# A nanobody against glutamate formimidoyltransferase

An aspartate juts from a short helix beside a sheet of mixed oily and polar side chains. Together they form the site on glutamate formimidoyltransferase that this nanobody is modelled against. All structures here, and all verdicts on whether binding rises, falls or holds, are computed rather than measured.

Target sequence: MPLVAYNVNLSTNNLQIATDIAKKVRYISGGFRFVKALGIELEDRGIVQVSMNLTDYSKTSIYRVFETIKMEAERYGVQVVGSEIVGLVPLKAIVDTADYYLRLENFSIDQVLETRI

Starting nanobody: QVQLVESGGGLVRPGGSLRLSCAASGSTFGILFMGWYRQAPGKQRELVARINNSGSTKYADSVKGRFTISRDNAKNAVYLQMNSLKPEDTAVYYCNAYDPFDDDKDYWGQGTQVTVSS

A model of the two together, with the target as the first chain:
Amino acid sequence: MPLVAYNVNLSTNNLQIATDIAKKVRYISGGFRFVKALGIELEDRGIVQVSMNLTDYSKTSIYRVFETIKMEAERYGVQVVGSEIVGLVPLKAIVDTADYYLRLENFSIDQVLETRI
Amino acid sequence: QVQLVESGGGLVRPGGSLRLSCAASGSTFGILFMGWYRQAPGKQRELVARINNSGSTKYADSVKGRFTISRDNAKNAVYLQMNSLKPEDTAVYYCNAYDPFDDDKDYWGQGTQVTVSS
Repeated sequence: MPLVAYNVNLSTNNLQIATDIAKKVRYISGGFRFVKALGIELEDRGIVQVSMNLTDYSKTSIYRVFETIKMEAERYGVQVVGSEIVGLVPLKAIVDTADYYLRLENFSIDQVLETRI
Repeated sequence: QVQLVESGGGLVRPGGSLRLSCAASGSTFGILFMGWYRQAPGKQRELVARINNSGSTKYADSVKGRFTISRDNAKNAVYLQMNSLKPEDTAVYYCNAYDPFDDDKDYWGQGTQVTVSS
């Protein structure tokens, strides 16, 4: 199963907040089964980040982890200021995210034009 | 397991420039935290520059403004652009990779010699 490296940037410089949120989403602290996570300082940007490896994106989707981090950040008065996928990502991981946010009905990856050419 | 191979070292006059390269293999490069360290004879290995997987950088005070670390995830490479070189920059430069998600293990290259001499 391809690994998805996914980072979420927060509107604070308080590393403890990123670390606390990482504990909410990572498996070893009671979060999602297929997530490893830690808090990181981005010193040259003056903010903190939740840095993650999603070890099975088909079972723990990017959007679920993103929405959980966003929800947890709100309790600290902290906003998600951005996120990033590090390196390559499976097409299906992206398609599942679009499917979710667009609330598509009966959608299949076979409808993505590039899968047919 | 990650293997790192440095290149680009050499002899240069004070005020000159060199660009070090580090090629990585054996792992997903894009998730690694990368860095350059150096060790002069009789001294301990010291951090020169680090770059995490978001591209955020940190530099030793002695090299700020003169050295720039960068990475190219498509080529699995990390670089150190060294400008305004001084004799005190003379050292063996080592590439380092760190994966905090895999038991926090460090990986090191064999090193490349940089000599700054008039």

Numbering runs sequentially along each chain, without an antibody scheme. Each mutant carries one nanobody substitution and is compared with the parent sequence, the best design so far.

## CDR2 against the sheet and helix

Q: S54 in CDR2 hydrogen-bonds to the target's N7, Q49 and E84. Is the S54M mutant predicted to bind less or more avidly than the parent sequence?

A: Far less avidly. No reliable pose emerges. Methionine lacks serine's hydroxyl and probably crowds this polar spot.

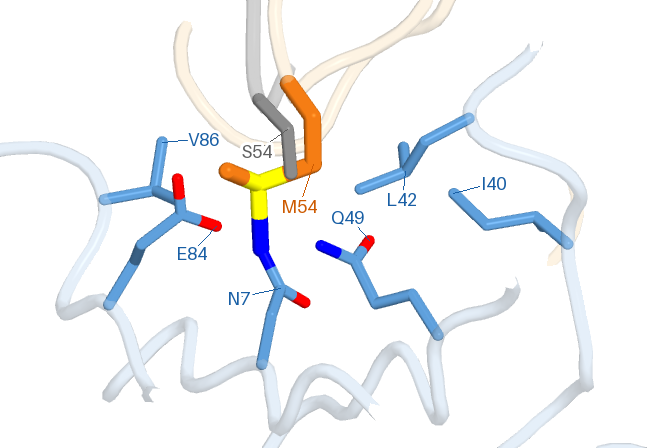
S54M near target N7, Q49 and E84, with the old side chain gray, the new one orange and target residues blue. Only one of the repeated predictions is pictured each time, with dashes for its possible hydrogen bonds; some don't hold up in repeat predictions, and the text doesn't count them.

Q: How does S54L, replacing the same hydrogen-bonding serine, look for predicted binding?

A: Poor; it deteriorates sharply, and the placement is uncertain. Branched, oily leucine presumably leaves the serine's polar partners unsatisfied.

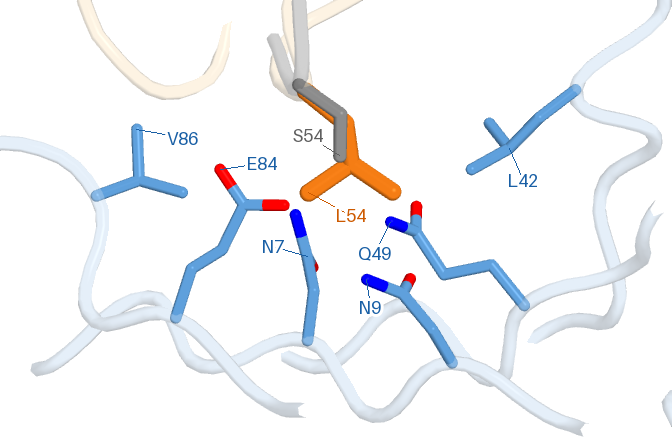
S54L laid onto the earlier design's pose, near target N7, Q49 and E84.

Q: The nanobody's N53 hydrogen-bonds to target N7 and rests against V86. Is N53Y computed to be affinity-enhancing, affinity-reducing or affinity-neutral?

A: Affinity-reducing. Tyrosine keeps the V86 contact and bonds to the target's G87 backbone, while nanobody F29 meets target L3. However, positions 53 and 54 both lose their bonds to N7, and S54 also loses Q49. The ring seems to disturb the polar network.

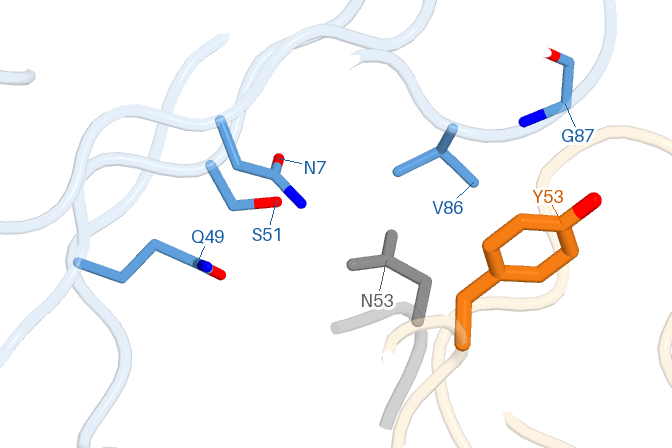
N53Y with target N7, Q49, V86 and G87.

Q: S54N puts an amide in place of the hydroxyl that meets target N7, Q49 and E84. Would ordering it be expected to give me a better binder?

A: No, a much worse one is predicted, with no trustworthy pose. Since polar and oily replacements all fare badly, serine's small size and exact geometry probably matter.

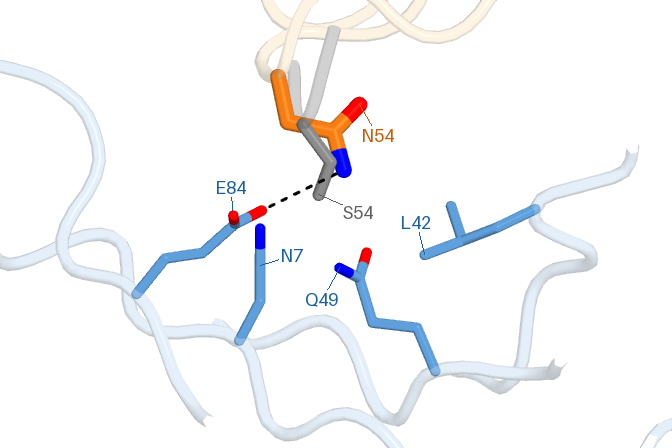
S54N beside target N7, Q49 and E84.

Q: Nanobody S56 touches target L42 and hydrogen-bonds to D44. Does S56R compromise modelled binding?

A: Yes, severely, and the complex is not confidently placed. Arginine might seem suited to the acidic E43 and D44, but it is probably too long for this close approach to the helix.

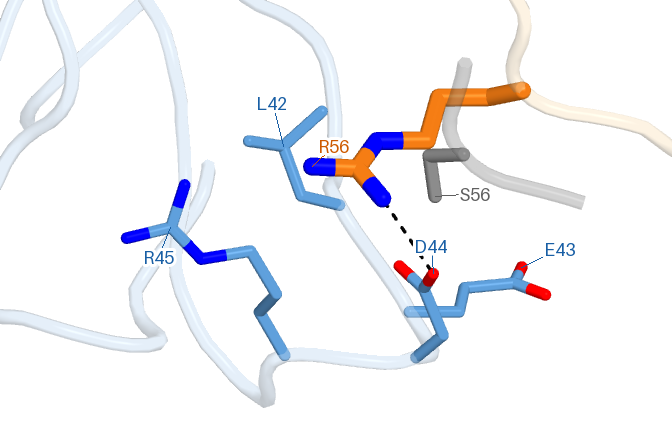
S56R beside target L42, E43, D44 and R45.

## CDR1 on the sheet

Q: F33 in CDR1 lies against target I40. Is predicted binding enhanced by F33L?

A: No, diminished, and the pose becomes doubtful. Leucine is still hydrophobic, but may cover I40 or support the nearby loops less well than a broad ring.

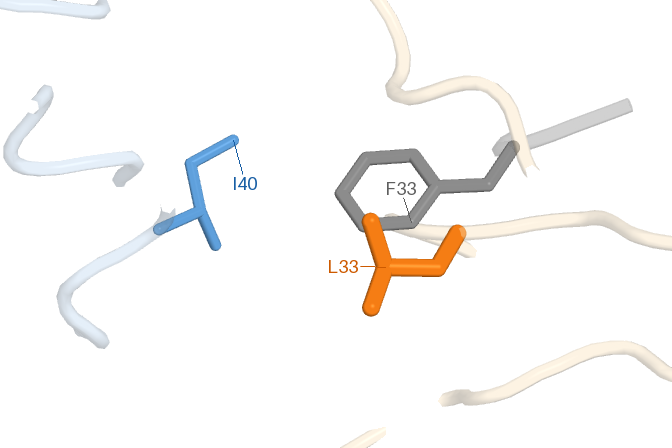
F33L next to target I40.

Q: Nanobody I31 contacts target A5. Is the I31M mutant modelled as binding less or more avidly than the parent sequence?

A: Less avidly. No dependable pose shows why, though rigid, branched isoleucine may steady the loop better than flexible methionine.

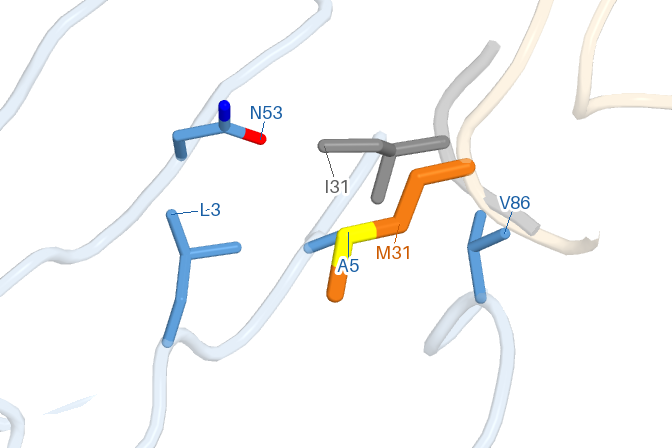
I31M near target L3, A5 and V86.

## CDR2 and the acidic helix

Q: How does S56D look for predicted binding, replacing the serine that touches target L42 and bonds to D44?

A: Promising: it improves, and S56D joins the parent sequence. The aspartate nestles against L42 and D44 and hydrogen-bonds to the backbone of E43 and D44. Backbone NH groups at the start of a helix welcome a short carboxylate, which plausibly outweighs the like charge of nearby D44.

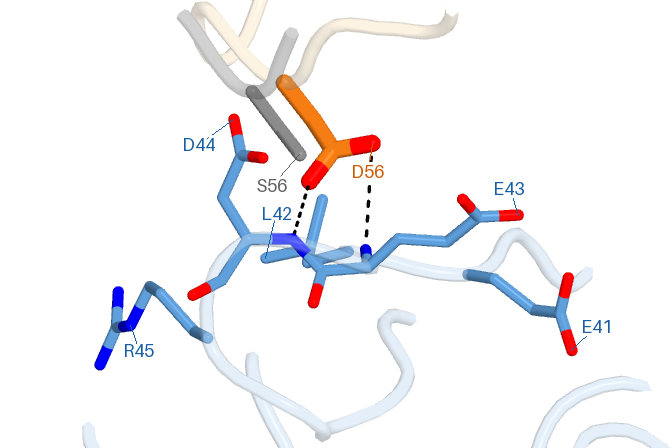
S56D with target L42, E43 and D44.

Q: N53M removes the nanobody amide that bonds to target N7 and touches V86. Which category does the prediction give it: affinity-enhancing, affinity-reducing or affinity-neutral?

A: Strongly affinity-reducing. Methionine retains V86, and nanobody F29 again meets target L3, but the bond to N7 disappears. As with tyrosine, packing apparently cannot replace it.

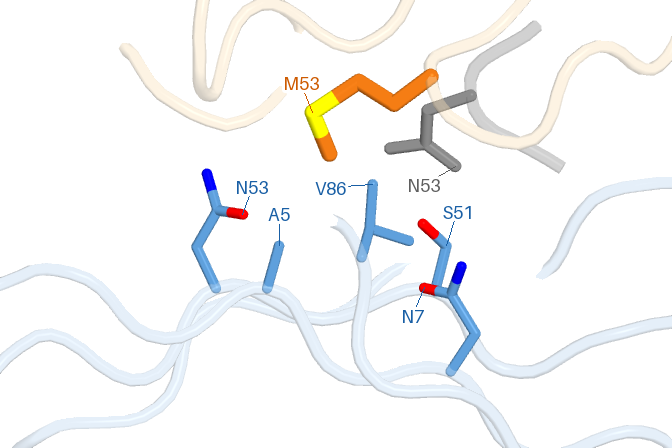
N53M near target N7 and V86.

Q: In this parent sequence, K58 leans on target E43 and forms a salt bridge with it. Would ordering K58Y be expected to give me a better binder?

A: No, a far worse one is predicted, without a convincing pose. Losing the positive charge beside an acidic helix is a likely cause, though the ring's bulk may contribute.

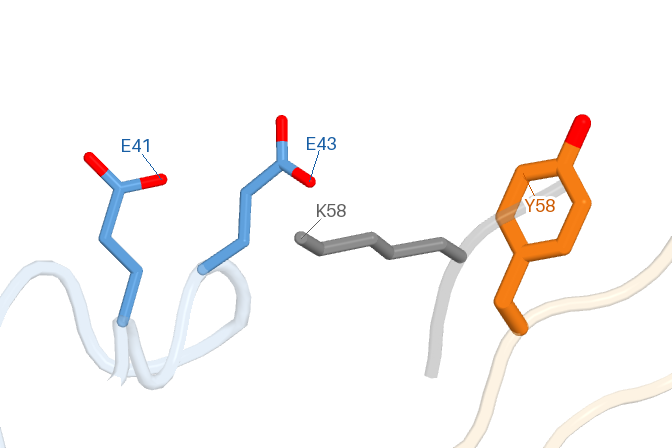
K58Y near target E41 and E43.

Q: Nanobody T57 hydrogen-bonds to target D44 through both backbone and side chain. Does T57Y compromise predicted binding?

A: Yes, heavily, leaving the docking uncertain. Tyrosine also has a hydroxyl, but probably holds it too far from the backbone to reproduce threonine's grip.

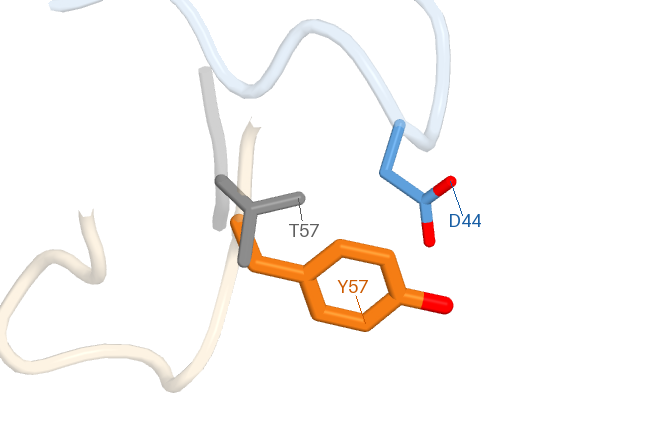
T57Y beside target D44.

Q: Nanobody D56 sits against target L42 and D44, bonding to the helix backbone. Is computed binding enhanced by D56M?

A: No, greatly diminished, with no settled pose. Methionine removes the like charge, but its length and poor hydrogen bonding probably cost much more.

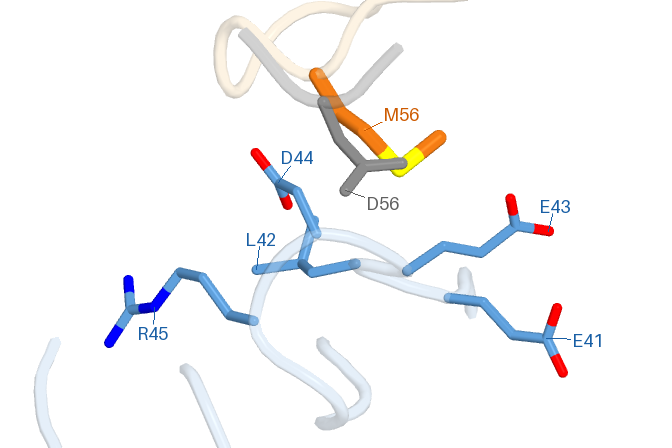
D56M near target L42, E43 and D44.

## CDR1 and CDR3 across the sheet

Q: F29 in CDR1 has no consistent target contact in the parent sequence. Is the F29Y mutant predicted to bind less or more avidly?

A: More avidly, so F29Y is carried forward. Tyrosine bonds to the target's L3 backbone and lies against L3, A5, V86 and G87. Nanobody G30 also gains a backbone bond to the target's N53, and L32 meets target I40. The added hydroxyl probably anchors the ring and settles the loop.

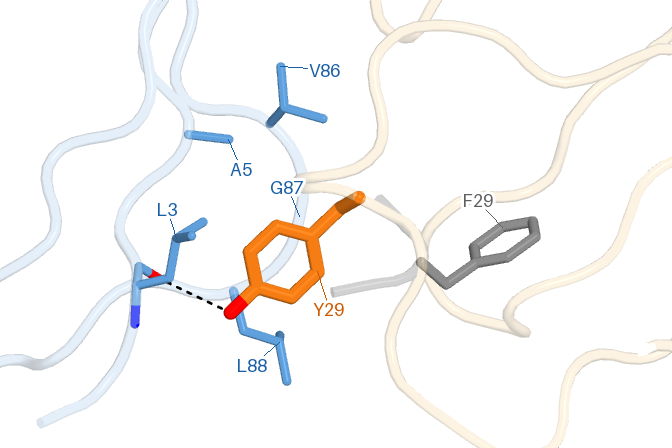
F29Y, with the old binder laid onto the new pose, near target L3, A5, V86 and G87.

Q: D102 in CDR3 has no lasting hold on the target. How does D102E look for predicted binding?

A: Unremarkable, with binding about unchanged, so D102 stays. Glutamate forms a salt bridge with target K36, but such pairs may gain little when water competes for both charges.

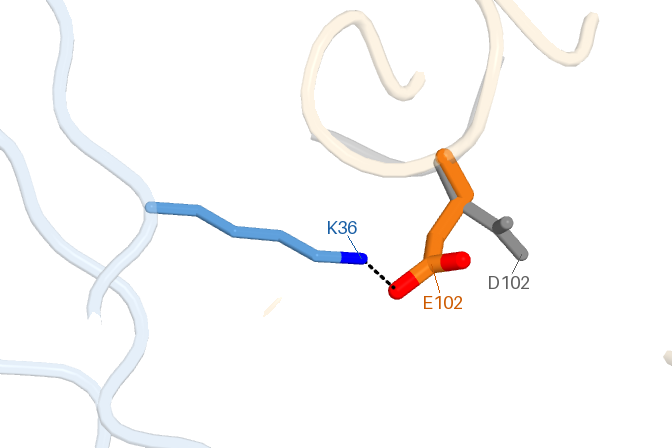
D102E beside target K36.

Q: Nanobody L32 now rests on target I40. Is L32I computed to be affinity-enhancing, affinity-reducing or affinity-neutral?

A: Roughly affinity-neutral, and L32 stays. Isoleucine touches target L38 instead, while nanobody F101 loses contact with target S51. One hydrophobic contact seems to be traded for another.

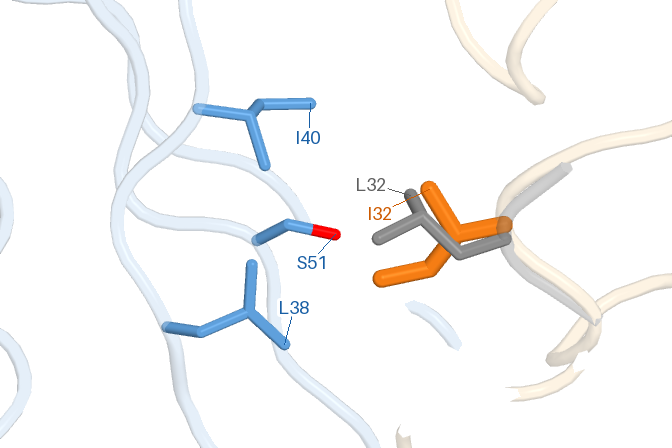
L32I among target L38, I40 and S51.

Q: F101 in CDR3 covers the target's K36, A37, L38, S51, M52 and N53, and its backbone bonds to K36. Would ordering F101M be expected to give me a better binder?

A: Yes, a better binder is predicted, and F101M enters the parent sequence. Methionine covers the same residues without the backbone bond, while nanobody D102 gains a salt bridge to K36. A flexible chain may fit this patch more comfortably than a ring.

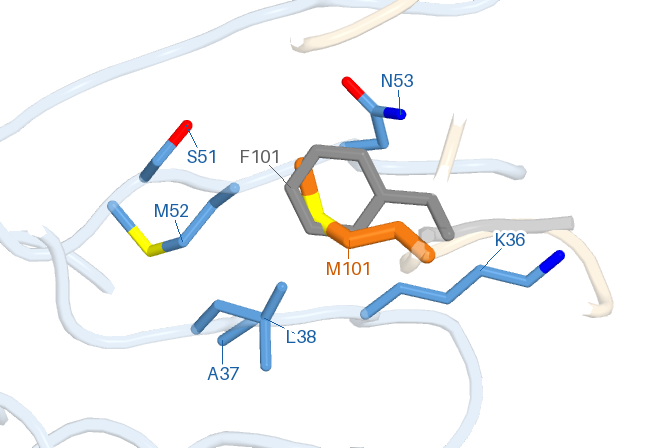
F101M against target K36, A37, L38, S51, M52 and N53.

## Charged contacts in CDR2 and CDR3

Q: Nanobody D56 touches target L42 and E43 and bonds to the E43 and D44 backbone, close to D44's negative charge. Does D56K compromise modelled binding?

A: Yes, badly, and no credible pose results. Lysine, like arginine and methionine, is long and ill-suited to accepting backbone hydrogen bonds. That appears to matter more than complementary charge.

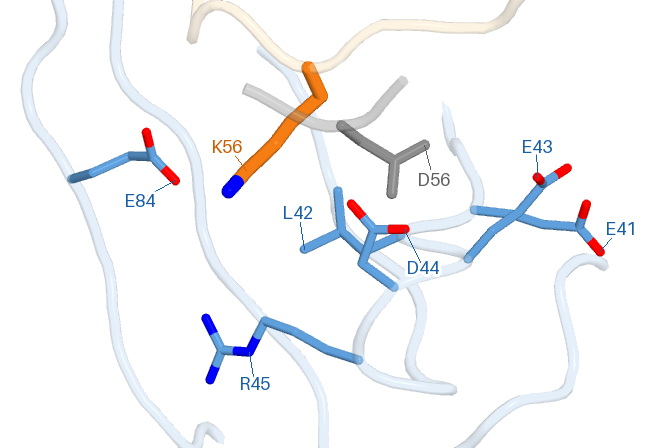
D56K near target L42, E43 and D44.

Q: With M101 present, nanobody D102 already pairs with target K36. Is predicted binding enhanced by D102E now?

A: No, essentially unaltered, so D102 remains. Glutamate keeps the salt bridge, leans on K36 and bonds to the target's N53. In CDR1, T28 gains packing and a backbone bond with target L88, and G30 a backbone bond with V86, but Y29 loses its L3 bond and its contacts with V86 and G87. Gains and losses seem to cancel.

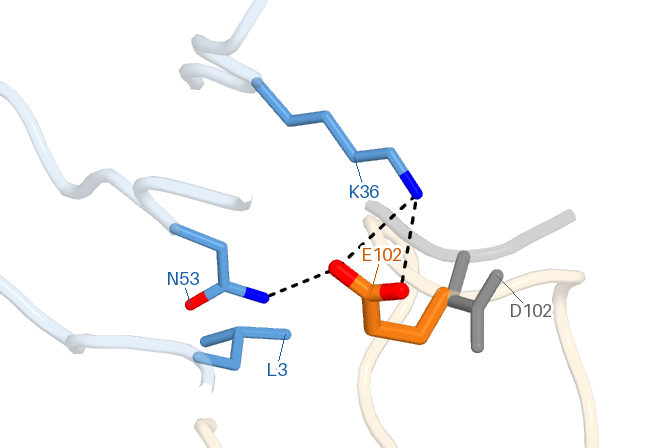
D102E with target L3, K36 and N53.

## What this target wants

The best design combines S56D, F29Y and F101M. It is predicted to bind far better than the starting nanobody, with moderate confidence in the modelled interface.

Final nanobody: QVQLVESGGGLVRPGGSLRLSCAASGSTYGILFMGWYRQAPGKQRELVARINNSGDTKYADSVKGRFTISRDNAKNAVYLQMNSLKPEDTAVYYCNAYDPMDDDKDYWGQGTQVTVSS

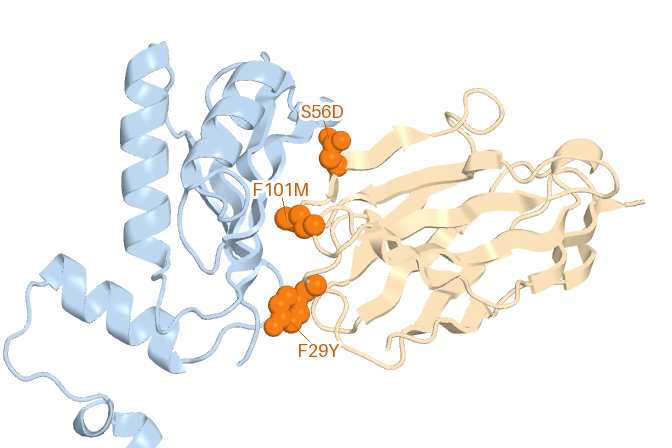
The final complex, with the target pale blue, the nanobody pale orange and side chains that differ from the start as orange spheres.

The predictions favor short, polar side chains in CDR2: N53 and S54 for the target's N7, Q49 and E84 cluster, D56 for the helix backbone, and T57 for D44. They also favor keeping K58, although its salt bridge to target E43 is absent from the final model.

On the sheet, they favor a hydroxyl-bearing ring at nanobody position 29, against target L3 and V86, and flexible, hydrophobic methionine at 101, over K36 to L38. I31 and F33 are best retained, though neither keeps a steady contact in the final model. Position 32 accepts leucine or isoleucine, and 102 either acid opposite target K36.

The modelling argues against larger side chains at 53, 54 and 57, and against long ones at 56, even when their positive charge seems to match the acidic helix.